Designing a minibinder against a nucleotidyltransferase family protein

The target, a nucleotidyltransferase family protein: MNQSLENQLVTLIEADVWMLSILDIVRDLSLADCWIGAGFVRNKVWDVLHNINRTPLNDIDIIYFDRSKATKEQDLEIETQLKSLYPSLNWSVKNQARMHLRNGHTAYATCKEAISYWPETATAIAVQRSATHDIKCLAPYGLEDLFALLVQPTPDFDIAQYQERICTKAWNITWNLLAIKTGDHKNP

The starting binder: QLNEFELDFLLLLKNAKSREEYDEIIRAFLESYFYNNYNSEYYRAISSSSSSSDDDDDDAAEYFRNI

A model of the two together, with the target as the first chain:
């Protein structure tokens, strides 16, 4: 009997033709270590657990890792191509090989390492559809918080930025069952 | 549970004869899915956004604010 949360997530995605078509578009870009993360995954699980229809999603957050051409210009070119072909979606493309510069971190080695610094454990999740049509998942902090509707910061994320973010996002308006932690240094 | 719209999409996609037809079927599905399944406010919200405007790659705080 399989009870893993990863299997539950895969099942949700495999039943969702809209998500699958977007995952196929991104796979066909043939970018190295390429995933779709953040709200694409997080909001889907929150919608399902609240038994509501798909809520608006501001961006499709594509990440990849390729040191050979790690420039903002390359990322913007890919975004422009996607917007030209699929104008109904807002595409964000970020090569994680270049994103470490403002964080005071050494260069990341993979997208999995990069997303470990994202704001919330429930946000630090990404998925891809492989060439063999399997759904793969990155979740450096696991999926438990996401499926428990718990919103809390990742261990090293700046608490003031986290607090501003949850205030601005106001997620509890859309998803009223969320347990949103203040994120002070005593928060579990 | 797939509805008729989604089932028609999957059938069209399975029968696509070229990359161009494949891409067009997906493009049409994504455009129609939005209109068929969401109200005009959802469409206006996603169509007015620009992810590439003044987003500076050197500003990690702005990046993290947006994801």
């Amino acid at each position: 009997m399989n009870q893993s949360l990863e299997n539950q997530l895969v099942t949700l995605i495999e039943a969702d033709v809209w998500m699958l078509s977007i995952l196929d578009i991104v796979r066909d870009l043939s970018l190295a270590d390429c995933w779709i993360g953040a709200g694409f995954v997080r909001n889907k699980v929150w919608d399902v657990l609240h038994n509501i229809n798909r809520t608006p999603l501001n961006d499709i957050d594509i990440i990849y890792f390729d040191r050979s051409k790690a420039t903002k210009e390359q990322d913007l070119e890919i975004e422009t191509q996607l917007k030209s072909l699929y104008p109904s979606l807002n595409w964000s493309v970020k090569n994680q090989a270049r994103m470490h510069l403002r964080n005071g971190h050494t260069a990341y080695a993979t997208c999995k390492e990069a997303i470990s610094y994202w704001p919330e454990t429930a946000t630090a999740i990404a998925v891809q559809r492989s060439a063999t049509h399997d759904i793969k998942c990155l979740a450096p902090y696991g999926l438990e918080d996401l499926f428990a509707l718990l919103v809390q910061p990742t261990p090293d994320f700046d608490i003031a930025q986290y607090q501003e973010r949850i205030c601005t996002k106001a997620w509890n308006i859309t998803w009223n069952l969320l347990a949103i932690k203040t994120g002070d240094h005593k928060n579990p | 549970q797939l509805n008729e719209f989604e089932l028609d999409f999957l059938l069209l996609l399975k029968n696509a004869k070229s990359r161009e037809e494949y891409d067009e079927i997906i493009r049409a599905f994504l455009e129609s899915y939005f209109y068929n399944n969401y109200n005009s406010e959802y469409y206006r919200a996603i169509s007015s956004s620009s992810s590439s405007s003044d987003d500076d790659d050197d500003d990690a705080a702005e990046y993290f604010r947006n994801i």

All structures and binding effects described here were predicted by computation, and none was measured.

The first design changed the binder's Leu2 to Arg, Leu10 to Gln and Asp23 to Val. The predicted effect was strongly negative. Both leucines had rested against the target's Val17, while Asp23 only grazed its Tyr86. The variant could not be placed reliably on the target. Putting polar groups beside a nonpolar valine was a plausible cause, and the starting binder remained the running best.

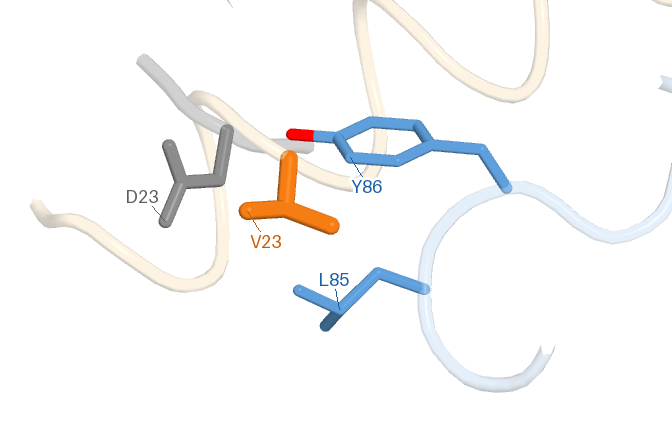
Asp23 to Val near the target's Leu85 and Tyr86, with the old side chain gray, the new one orange and target residues blue. The close-ups each come from a single predicted structure, whose polar contacts are dashed; only those that persist from model to model count as bonds in the text.

The second design changed Asp23 to Gln, Tyr38 to Phe and Phe64 to Leu, with a positive predicted effect. Gln23, in helix 2, lay at the edge of the target's Leu85 and Tyr86. Phe38, in a loop, gave up a hydrogen bond to the backbone of target Arg54 but packed against both Arg54 and Pro56. Leu64, in helix 4, kept target Trp118 while losing Asn103, Pro119 and Phe157. No single change could be credited, and all three were carried forward.

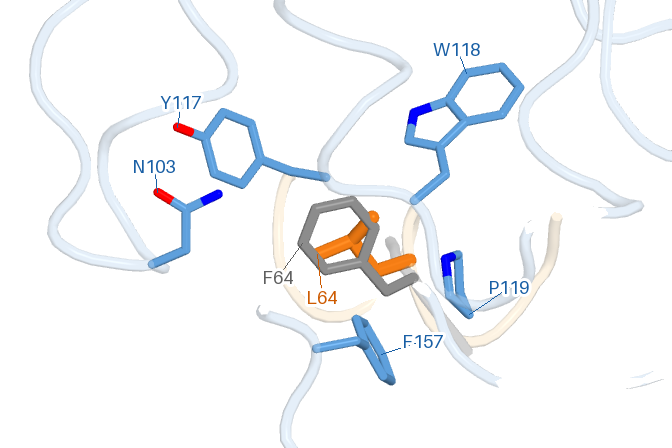
Phe64 to Leu beside the target's Asn103, Trp118, Pro119 and Phe157.

Next came Tyr9 in place of Phe and Arg66 in place of Asn, and the predicted effect was positive. Tyr9, in helix 1, still covered target Val17 and added a hydrogen bond to Ser21. Arg66 kept a backbone hydrogen bond to target Lys169, formed salt bridges with the target's Asp59 and Asp61, and hydrogen-bonded to its Ser92. Either set of new polar contacts may have helped. This design became the running best.

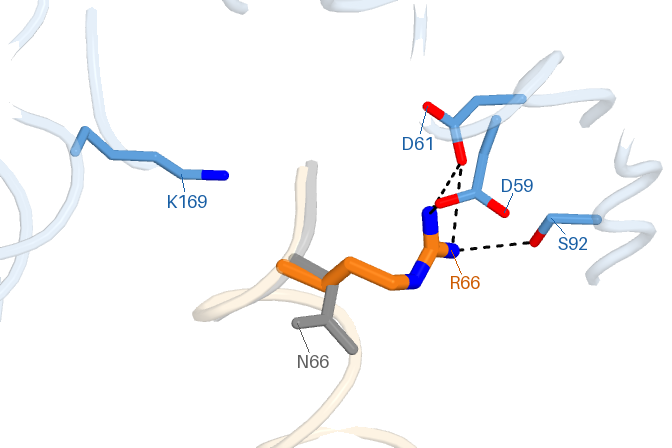
Asn66 to Arg with the target's Asp59, Asp61, Ser92 and Lys169.

Changing the binder's Ala28 to Asp and Asp58 to Lys was predicted to be neutral. Neither position held a lasting contact with the target before or after, which probably explained why altering their charges mattered so little. Neither change was kept.

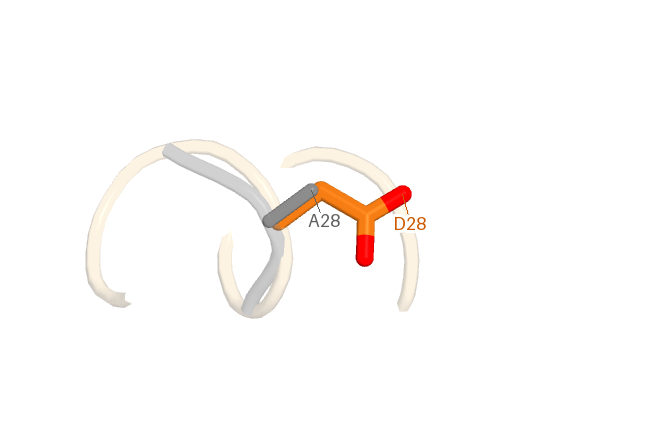
Ala28 to Asp, with no target residue near enough to be drawn.

The fifth design changed Ala60 to Tyr, Arg65 to Ser and Ile67 to Leu, for essentially no predicted effect. Tyr60 reached beyond target Met99 to Arg102 and Asn103. Ser65 still bound target Arg165 through the backbone, an interaction that needs no particular side chain. At the binder's C terminus, Leu67 kept target Trp118 but exchanged Pro119 and Thr123 for Ala38 and Asp61. The running best stood.

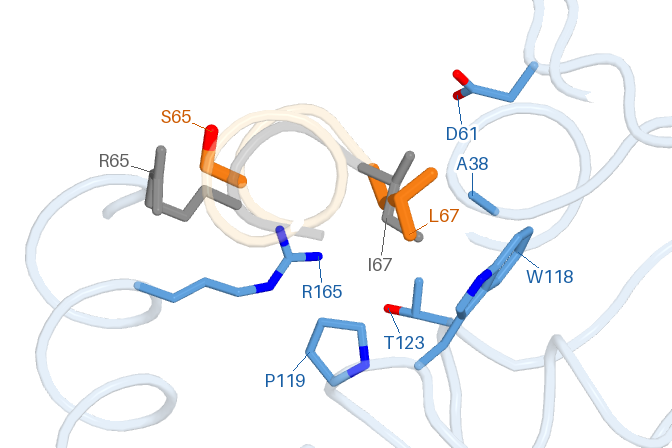
Ile67 to Leu and Arg65 to Ser near the target's Asp61, Trp118, Pro119 and Arg165.

For Ile26 to Thr, Ile46 to Val and Ile67 to Leu, the predicted effect was neutral. Thr26, branched like isoleucine, preserved the packing on target Ile25 and Tyr86. In helix 3, Val46 touched target Leu89 rather than Asn58, and Leu67 shifted as before. These changes were dropped.

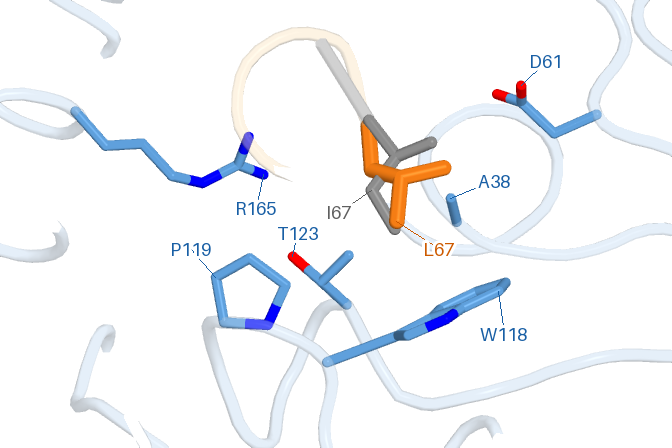
Ile67 to Leu among the target's Ala38, Asp61, Trp118 and Pro119.

Ile46 to Val and Ile67 to Leu, now without the threonine, likewise made no predicted difference. The shorter Val46 scarcely reached target Asn58, while Leu67 retained the backbone hydrogen bonds to target Arg42 and Arg165. Both positions seemed to accept a similar aliphatic residue, and the running best was unchanged.

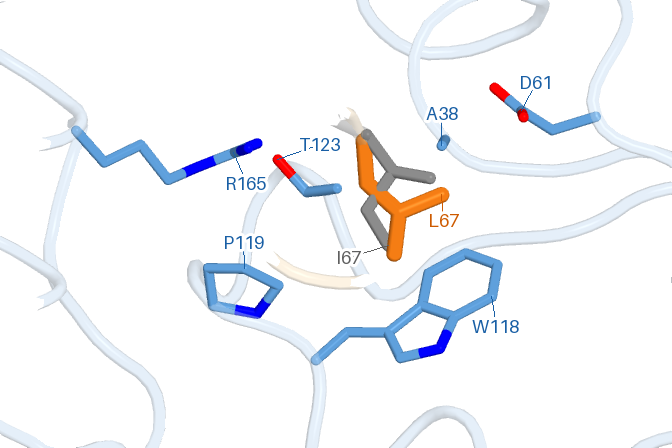
Ile67 to Leu with the target's Trp118, Thr123 and Arg165.

The eighth design changed Phe38 to Trp and Leu64 to Val, and its predicted effect was negligible. Trp38 covered the same target stretch, Arg54 to Pro56, and added a hydrogen bond to the Arg54 backbone. Val64 traded target Trp118 for Pro119 while keeping Phe157. Both sites apparently allowed some variation in size, but neither change was adopted.

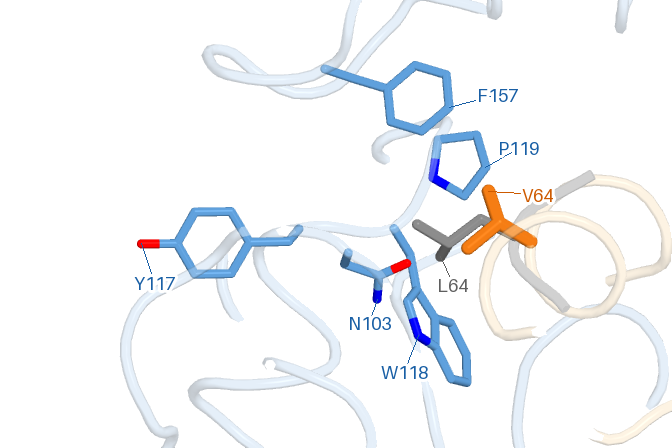
Leu64 to Val near the target's Trp118, Pro119 and Phe157.

Phe29 to Gln, Ser47 to Gln and Ala60 to Leu together had a large negative predicted effect and were discarded. Phe29, in helix 2, had lain against target Val17 and Trp18, which glutamine only brushed. Position 47 lost a marginal contact with target Asn90, and position 60 moved from target Met99 to Asn103. Since a bulky tyrosine had been tolerated at 60, losing the ring at 29 seemed the likeliest cause.

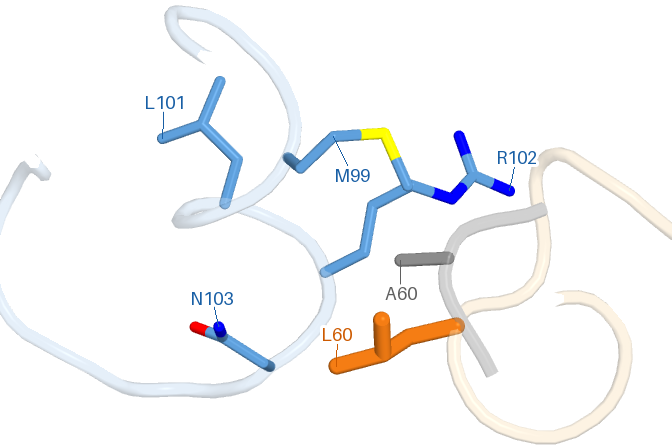
Ala60 to Leu beside the target's Met99, Arg102 and Asn103.

The tenth design changed Gln23 to Tyr, Leu64 to Ile and Ile67 to His. Its predicted effect was negative. Tyr23 left target Leu85 for Asp24, Ile25 and Asp28. Ile64 lost target Trp118, and His67 hydrogen-bonded to target Asp61 but left Pro119 and Thr123. The binder's Ile26, Arg27 and Leu30 also lost their respective contacts with target Tyr86, Pro87 and Leu89, suggesting that helix 2 had been displaced. The running best stayed.

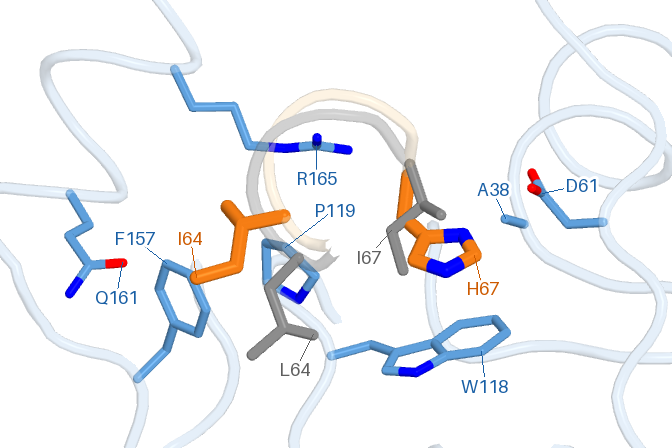
Ile67 to His and Leu64 to Ile near the target's Asp61, Trp118, Pro119 and Phe157.

With Glu6 to Phe and Leu30 to Tyr, the predicted effect was sharply negative. Glu6 had touched target Val17, and Leu30 had fitted against target Ile22 and Leu89. No dependable binding arrangement emerged, so the cause was uncertain, though tyrosine may have been too large and polar for the leucine's site. Both changes were rejected.

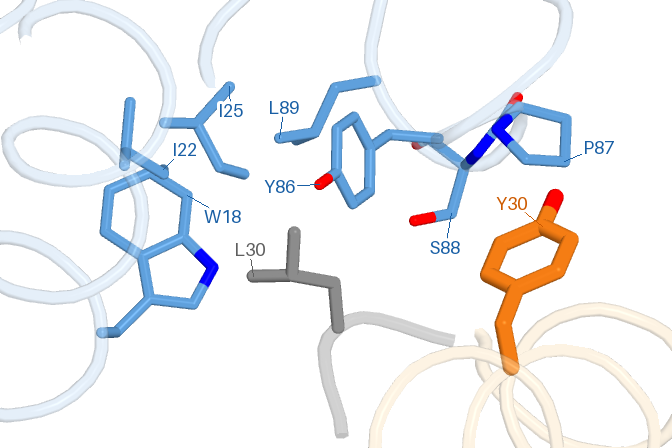
Leu30 to Tyr, laid onto the earlier design's pose, among the target's Trp18, Ile22, Tyr86 and Leu89.

The twelfth design changed Tyr9 to Phe, Ile26 to Leu and Tyr33 to Phe, giving a strongly negative predicted effect. Removing the hydroxyls at 9 and 33 eliminated hydrogen bonds to target Ser21 and Arg54, although both rings remained packed. Leu26 kept target Ile25 but exchanged Tyr86 for Ser21. Any of these losses might have contributed, and the design was set aside.

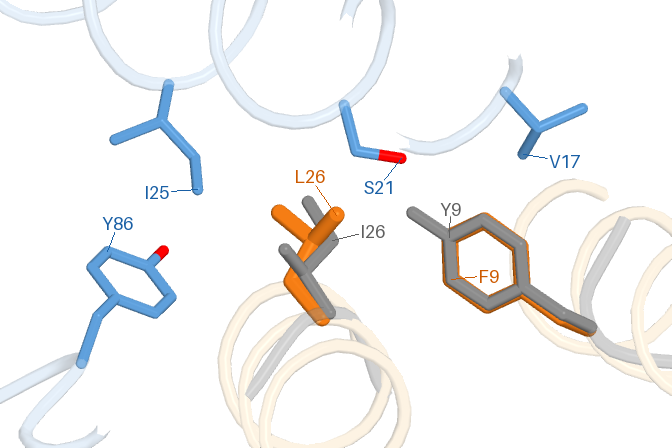
Ile26 to Leu and Tyr9 to Phe with the target's Val17, Ser21, Ile25 and Tyr86.

Arg27 to Gln and Ser53 to Thr produced a large negative predicted effect. Gln27 kept target Tyr86, lost Pro87 and gained a hydrogen bond to the Leu85 backbone. Thr53, in a loop, retained the backbone hydrogen bond to target Lys72. These modest differences did not explain the size of the drop. The running best held.

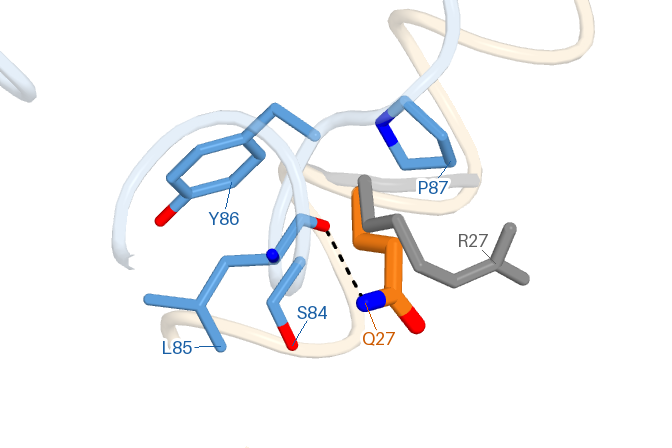
Arg27 to Gln near the target's Leu85, Tyr86 and Pro87.

The fourteenth design changed Leu30 to Asn and Leu64 to Met. The predicted effect was heavily negative, and neither was kept. Asn30 hydrogen-bonded to target Trp18 and Ser21 but abandoned Ile22 and Leu89, while its binder neighbours Ile26 and Arg27 lost target Tyr86 and Pro87. Met64 kept target Trp118 without Phe157. Together with the tyrosine result, this suggested that position 30 needed a medium-sized nonpolar side chain.

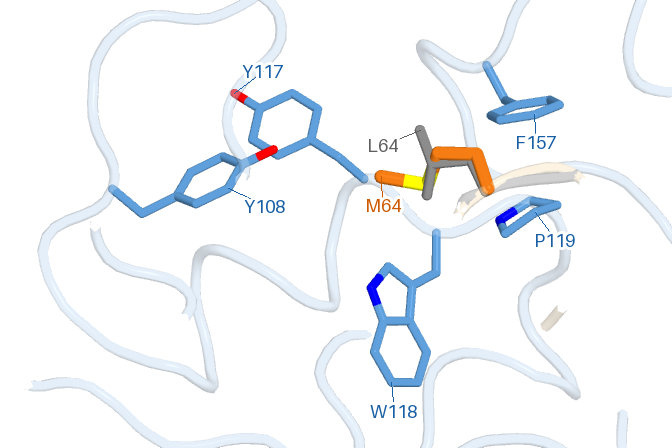
Leu64 to Met beside the target's Trp118, Pro119 and Phe157.

Phe34 to Met, Tyr63 to Phe and Arg66 to Tyr left the prediction about level. Met34 settled against target Ser88. Phe63 kept the target's Lys94, Met99 and Trp118 and added its Ile63. Tyr66 lost the salt bridges to target Asp59 and Asp61, so these were either dispensable or offset by the new packing. The changes were not carried forward.

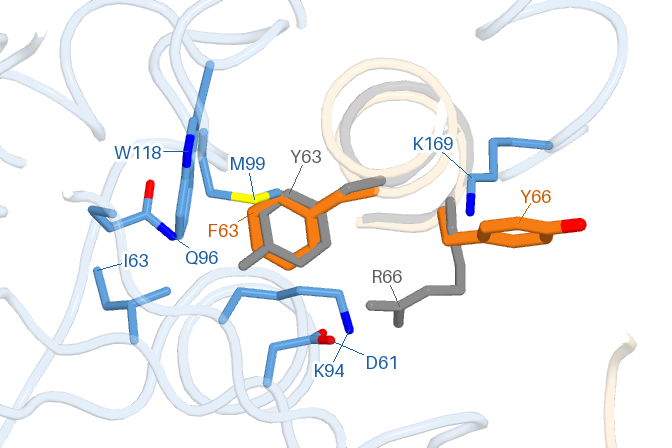
Tyr63 to Phe and Arg66 to Tyr with the target's Asp61, Ile63, Lys94, Met99 and Trp118.

The sixteenth design changed the binder's Ile46 to Val, Asp59 to Asn and Ile67 to Leu, with a neutral predicted effect. Val46 made little contact, and Leu67 sat as it had previously. Asn59 lost the salt bridge to target Arg98, but the binder's Asp58 paired with target Arg98 and Lys72, perhaps compensating. The running best was retained.

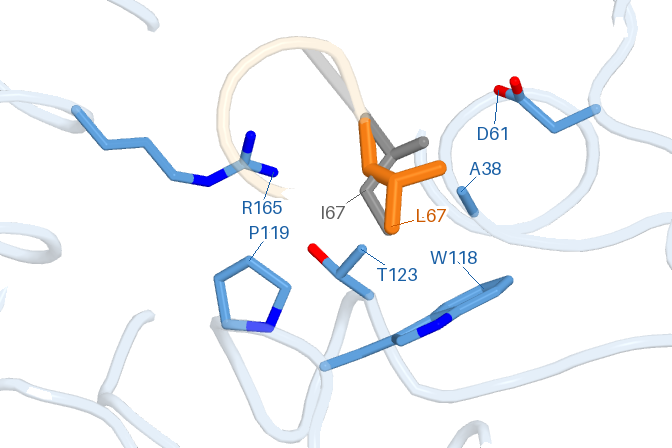
Ile67 to Leu near the target's Ala38, Asp61, Trp118 and Arg165.

For Glu31 to Val, Tyr63 to Lys and Arg65 to Asp, the predicted effect was strongly negative. Glu31 had only skimmed target Ser88, Tyr63 had packed against target Lys94, Met99 and Trp118, and Arg65 had bound target Arg165 through the backbone. The variant had no trustworthy placement. Replacing the ring at 63 with a positive charge near target Lys94 was a plausible cause, though not an isolated one.

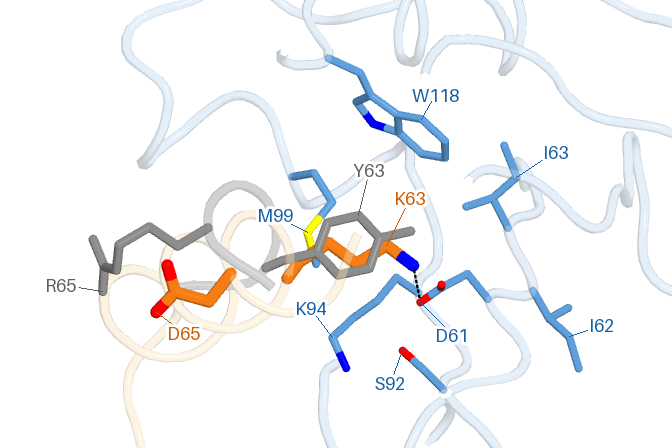
Tyr63 to Lys and Arg65 to Asp near the target's Asp61, Lys94, Met99 and Trp118.

The third design was therefore the best overall. It carried Tyr9, Gln23, Phe38, Leu64 and Arg66, and had a confidently modelled interface and better predicted binding than the start.

Its sequence: QLNEFELDYLLLLKNAKSREEYQEIIRAFLESYFYNNFNSEYYRAISSSSSSSDDDDDDAAEYLRRI

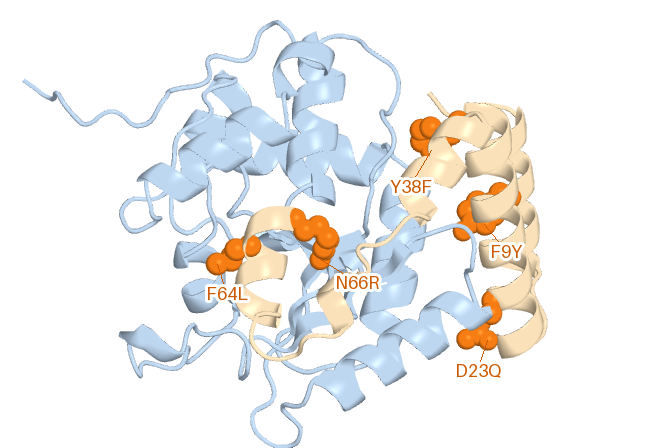
The final complex, with the target pale blue, the binder pale orange and side chains that differ from the start as orange spheres.

Because changes always came in groups, the lessons remained inferences. The predictions favored nonpolar cover for the target's Val17, Trp18, Ile22, Ile25 and Leu89, supplied by the binder's Leu10, Ile26, Phe29 and Leu30, with Ile26 and Arg27 also against target Tyr86. They favored tyrosines at binder positions 9 and 33, bonding to target Ser21 and Arg54, and an aromatic at 38 over target Arg54 to Pro56.

Around target Trp118, they favored an aromatic at binder position 63, Leu or Val at 64, and Ile or Leu at 67, with the C-terminal backbone bonded to target Arg165 and Lys169. Arg66 suited the target's Asp59 and Asp61 but was replaceable. The things to avoid, on these predictions, were polar replacements at binder positions 10, 29 and 30, extra bulk at 30, lysine at 63, and changes that pulled helix 2 away from the target's Tyr86 and Pro87.